# Shaping a nanobody interface on a Burkholderia PAAR protein

The surface that the nanobody covered on its target, a PAAR domain-containing protein from Burkholderia, was built from strands and their neighbouring loops. The strands offered valine, proline and phenylalanine side chains, while the loops mixed nonpolar residues with threonines and charged groups.

Target sequence: MSRKFILKGDTTDHGGVVLDGIANSSFDGRELAYLGAPVFCAACKTQGVIVSDGGERTMTVMGKVVALEHDLCQCLCTPQPKLIPSQGTGTISR

Starting nanobody (VHH): QVQLQESGGGLVQAGGSLRLSCTTSGFISNLLTMSWFRQAPGEEREFVGAIALLNGRTDYADSVKGRFTISRDNAKNTFYLQMNSLKTEDTAVYYCAAVLENPRNRLTVDEYWGQGTQVTVSS

Residues are numbered sequentially along each chain, without an antibody scheme, and belong to the binder unless marked as the target's. At the start, CDR1 met target V17, and CDR2 reached target D13, R30, I84 and S86. CDR3 lay over target L19, D20 and F40, while framework aromatics covered target H14, G15, A42, A43 and K45.

All structures and outcomes were computed, and none came from an assay. Each step mutated the best design so far and was compared with it.

## CDR2 beside target I84 and R30

In step 1, predicted engagement of the target by the R57E variant waned sharply. R57 had rested against target I84, whereas the variant could not be placed reliably. Glutamate shortens the side chain and reverses its charge, and either change may have mattered.

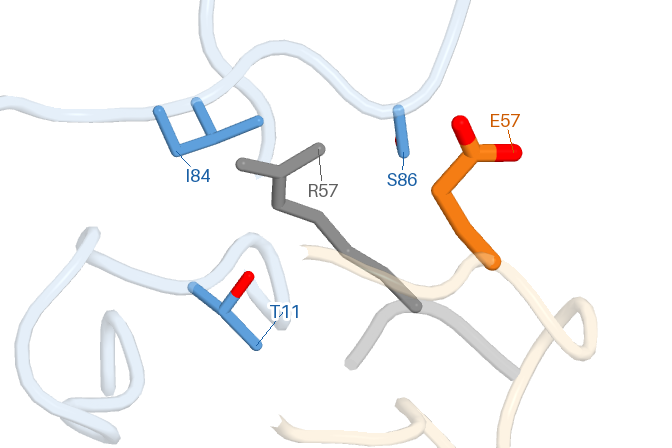
R57E near target T11, I84 and S86, with the old side chain gray, the new one orange and target residues blue. Each close-up shows one of several predicted models, with close polar atoms joined by dashes; a bond that most other predictions lack is treated as absent in the text.

Step 2, L54G, was a likely setback. Leucine had lain against target R30, and with glycine no dependable complex emerged. The long aliphatic stem of arginine can support a nonpolar neighbour, a contact that glycine probably forfeited.

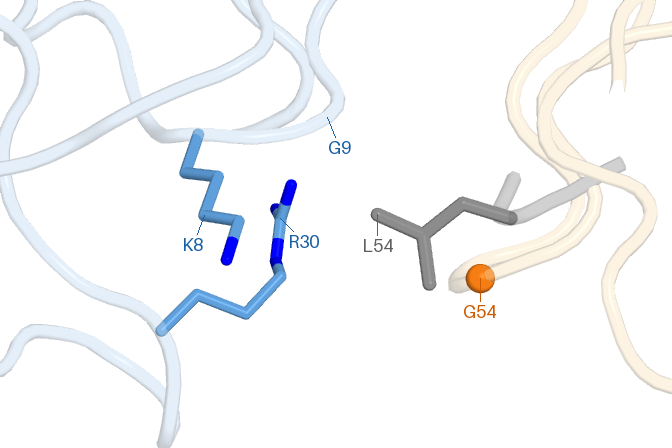
L54G with target K8, G9 and R30.

## The loops around target K8

In step 3, L100F+E101L+R106P strongly disfavored predicted binding. L100 had lacked a steady partner, E101 had grazed target K8, and R106 had held its positive charge near that lysine. Any relief of repulsion was evidently insufficient, and the variant's uncertain placement left the cause open.

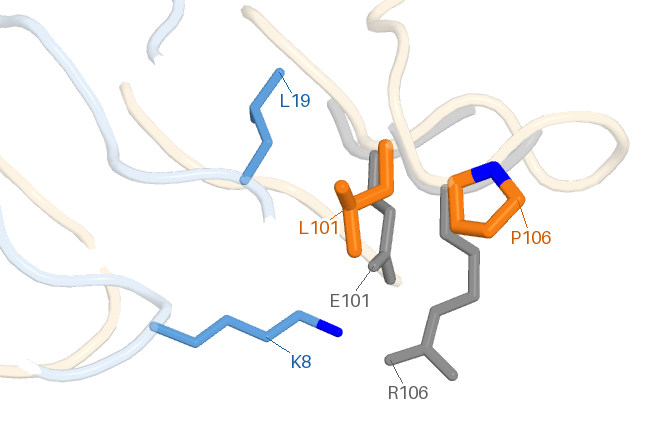
R106P and E101L with target K8 and L19.

With L32F+E101S+R106N in step 4, modelled binding deteriorated greatly. The mutations changed two of the same CDR3 positions and the leucine resting on target V17. No convincing arrangement remained from which to separate their effects.

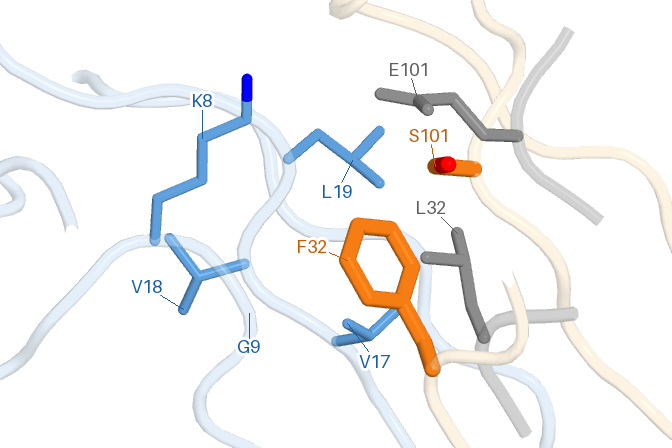
L32F and E101S with target K8, V17 and L19.

## Target T11, G15 and the neighbouring strands

In step 5, predicted engagement by the A50H variant intensified, and the mutation was carried forward. Alanine had scarcely reached target G15. Histidine lay against target T11 and G15 and hydrogen-bonded to the threonine, suggesting that its polar ring filled unused space. This apparently outweighed the lost contacts of N55 with target S86 and D59 with target D13.

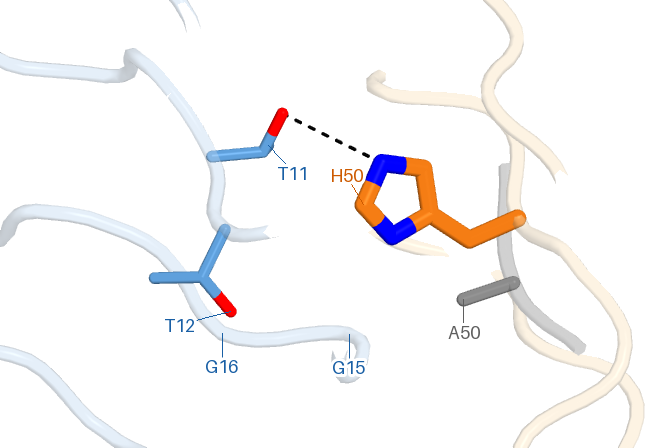
A50H with target T11, T12, G15 and G16.

Step 6, H50G+V99Y+E111Q, was likely a major setback. It removed the new histidine and altered two residues touching target F40. Lost packing or crowding by tyrosine could have contributed, but the complex was too uncertain to tell.

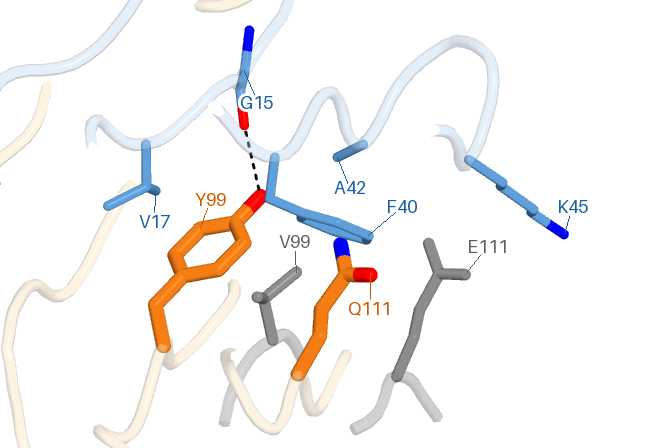
V99Y and E111Q with target V17, F40 and A42.

Applied in step 7, H50L+L54E+V109L heavily disfavored computed binding. The old residues had met target T11 and G15, R30, and L19 and F40, respectively. Leucine cannot reproduce histidine's hydrogen bond, although without a reliable structure no single mutation could be blamed.

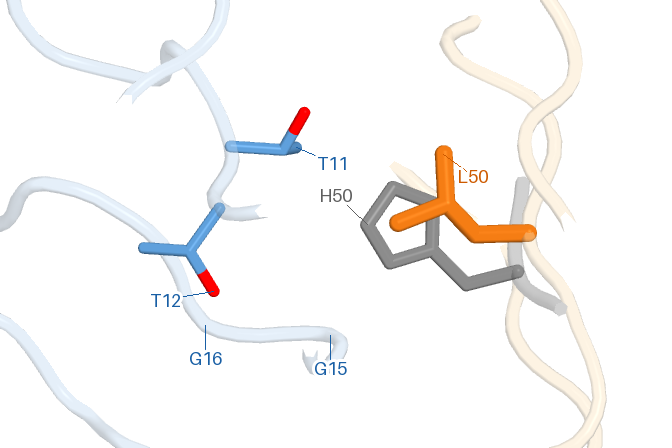
H50L with target T11, T12, G15 and G16.

With L32W+N55K+E111M in step 8, predicted binding improved, and all three mutations were kept. Where L32 had touched target V17, tryptophan spread across target K8, G9, V17 and L19. K55 remained marginal, M111 stayed on target F40, and R57 gained a hydrogen bond to target T11. The broad indole ring offered a plausible explanation, but it was never tested alone.

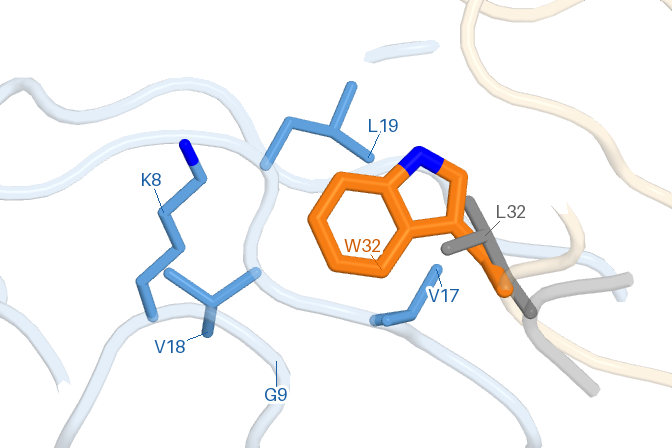
L32W with target K8, G9, V17 and L19.

In step 9, modelled engagement by the H50Y+A52L+R57V variant fell steeply. All three original residues had bordered target T11, with R57 hydrogen-bonding to it. The variant had no trustworthy placement, perhaps because two side chains grew in one small area while the arginine was lost.

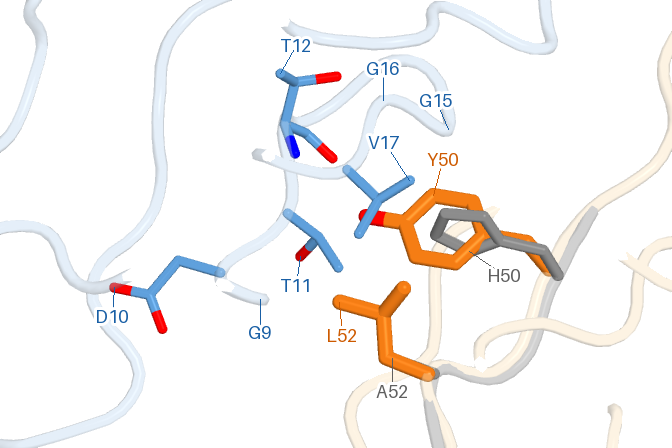
H50Y and A52L, laid onto the earlier design's pose, with target T11, G15 and V17.

Step 10, L31M+T33L+V109A, was a likely improvement and became the best design so far. Position 31 still had no steady partner, L33 met target V17 as threonine had, and A109 retained target L19 and F40. Elsewhere, F37, D59 and M111 gained contacts with target A43, D13 and A42, respectively, while H50 and R57 lost contacts with target T11. Leucine may have suited the nonpolar valine better, but the contacts did not single out a cause.

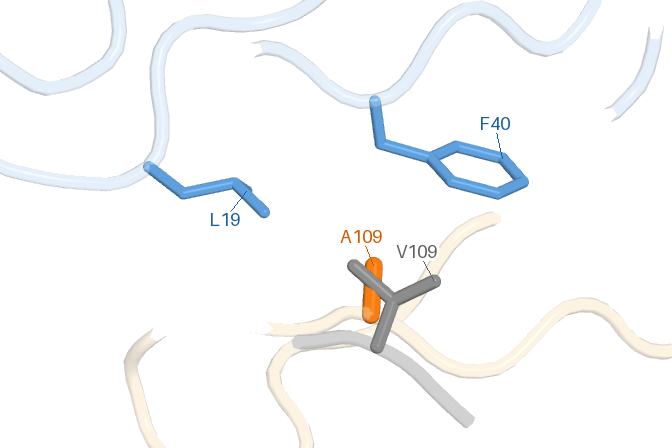
V109A with target L19 and F40.

## CDR2 and the target's polar loops

In step 11, L54Y+D59S+R106S disfavored predicted binding. Tyrosine kept the contact with target R30 and added hydrogen bonds to target D28. The serines, however, gave up the packing of D59 against target D13 and the salt bridge from R106 to target D20. Those losses may have exceeded any gain.

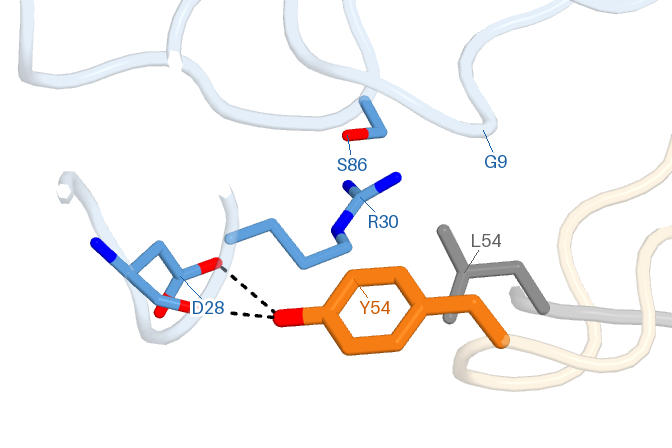
L54Y with target D28, R30 and S86.

With L33F+H50Y+T108V in step 12, computed binding deteriorated. F33 reached target A42 as well as V17, and position 108 stayed peripheral. Y50 exchanged histidine's hydrogen bond to the target G15 backbone for bonds to target T11 and the T12 backbone, while F47 lost target H14. These mixed changes did not clearly explain the decline.

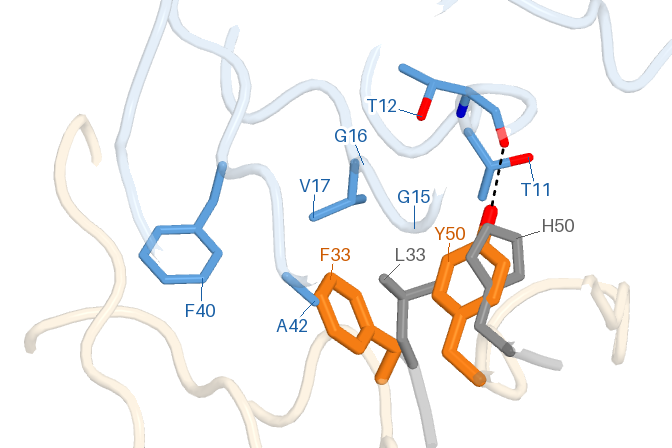
H50Y and L33F with target T11, G15, V17 and A42.

In step 13, predicted engagement by the L54G+K55N+M111I variant weakened. Glycine left target R30, asparagine lacked the hydrogen bond that K55 had by then formed with the target S86 backbone, and isoleucine kept target F40 but not A42. Each replacement had less reach, which plausibly thinned the interface.

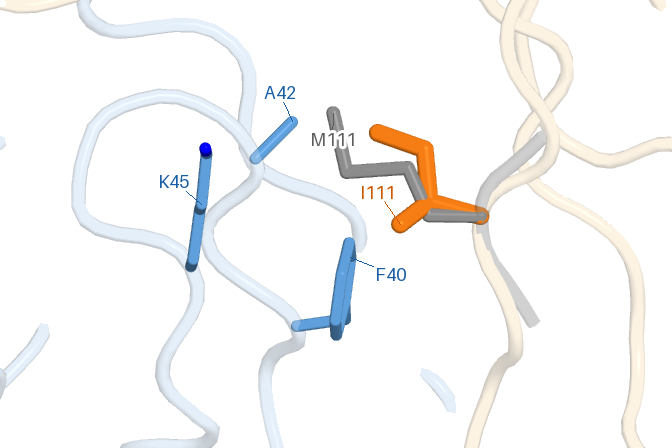
M111I with target F40, A42 and K45.

## Side-chain packing in CDR3 and CDR2

Step 14, A109W, was likely a severe setback. Alanine had fitted against target L19 and F40, whereas the tryptophan variant found no well-defined position. Since valine and alanine had both been accommodated, the space was probably too small for an indole.

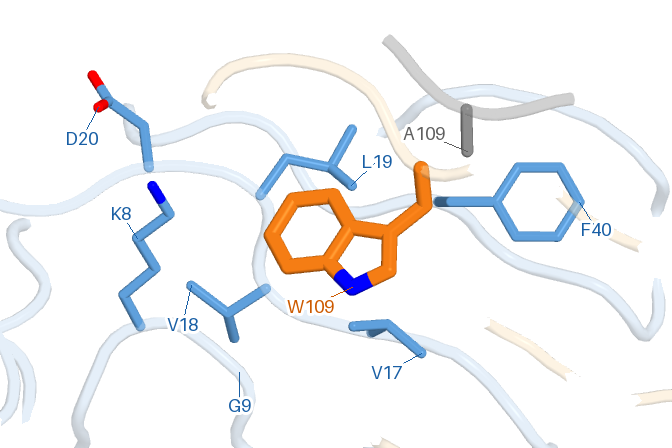
A109W with target V17, L19 and F40.

Applied in step 15, S35M+L54S+T108S strongly disfavored modelled binding. S35 had only brushed target A42, as T108 had target L19 and Q47, but L54 had rested on target R30. Losing that leucine or adding bulk at position 35 could have contributed; the uncertain structure settled neither.

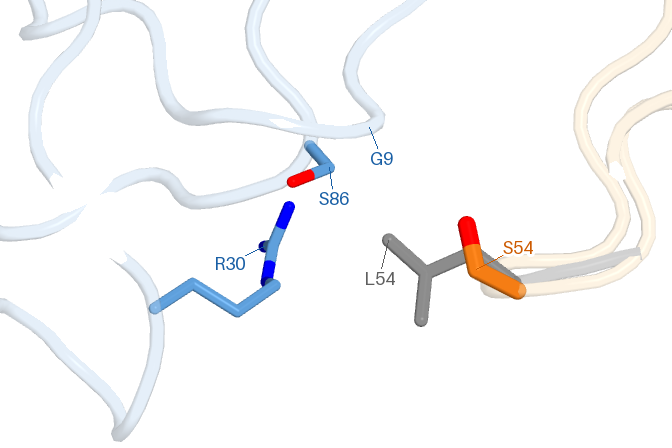
L54S, laid onto the earlier design's pose, with target G9, R30 and S86.

With R57W+L107I+T108S in step 16, expected binding deteriorated sharply. Position 57 moved from target I84 to S86, and position 108 remained marginal. I107 preserved the contact with target D20 and the backbone hydrogen bond to target Q47, but lost target P38, perhaps because isoleucine branches closer to the backbone. F47, H50 and D59 also lost interactions, so the cost may have been spread widely.

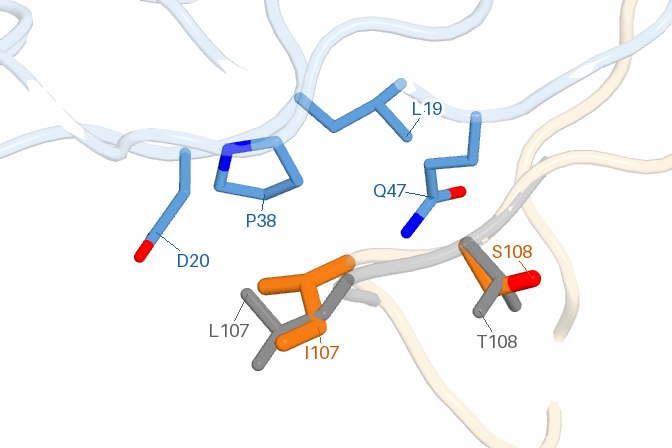
L107I and T108S with target L19, D20, P38 and Q47.

In step 17, predicted engagement by the R57G variant waned. Glycine lost the contact with target I84. F47 also left target A43, D59 left target D13, and H50 lost its hydrogen bond to target G15, suggesting that arginine had helped to seat the wider interface.

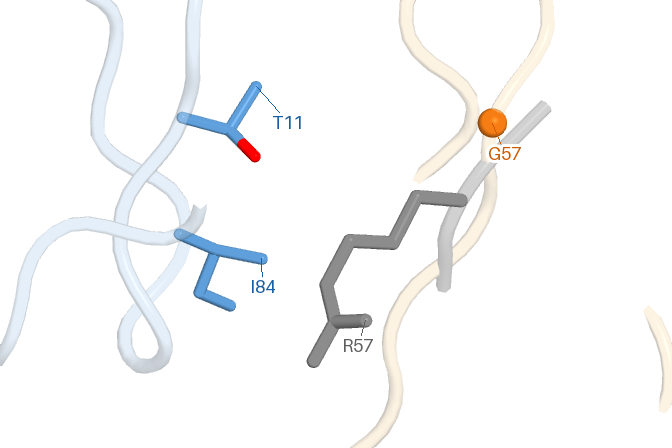
R57G with target T11 and I84.

## The interface as a whole

The best design overall came from step 10 and carried L31M+L32W+T33L+A50H+N55K+V109A+E111M. Its interface was modelled with confidence, and its predicted binding was far better than that of the start.

Final sequence: QVQLQESGGGLVQAGGSLRLSCTTSGFISNMWLMSWFRQAPGEEREFVGHIALLKGRTDYADSVKGRFTISRDNAKNTFYLQMNSLKTEDTAVYYCAAVLENPRNRLTADMYWGQGTQVTVSS

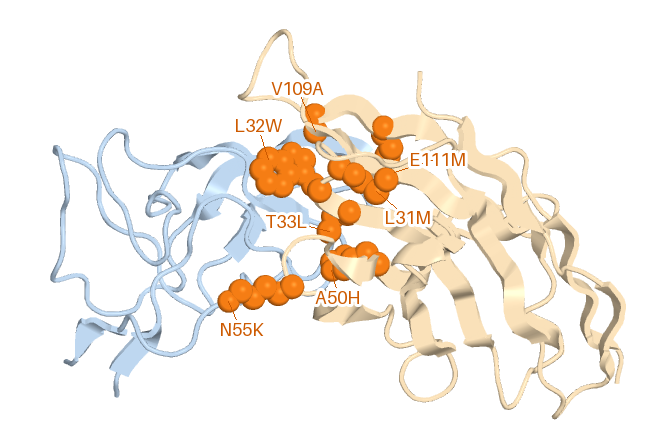
The final complex, with the target pale blue, the binder pale orange and side chains that differ from the start as orange spheres.

The predictions favored nonpolar cover for target V17, L19 and F40: a broad ring at position 32, aliphatic residues at 33, 99 and 111, and a small one at 109. Framework aromatics F37, F47 and W113, which were never varied, extended that cover. Along the target's loops, the favored residues were histidine at 50 against target G15, leucine at 54 against target R30, and the long arginine at 57 against target I84. K55, D59, R106 and L107 supplied further polar and packing contacts, though they were changed only in combinations.

The single mutations gave the firmest guidance. They supported histidine over alanine at 50 and argued against glycine at 54 or 57, glutamate at 57, and tryptophan at 109. The combinations suggested also leaving H50 and R106 in place, since every variant that replaced either was predicted to bind less well, even when it gained new hydrogen bonds.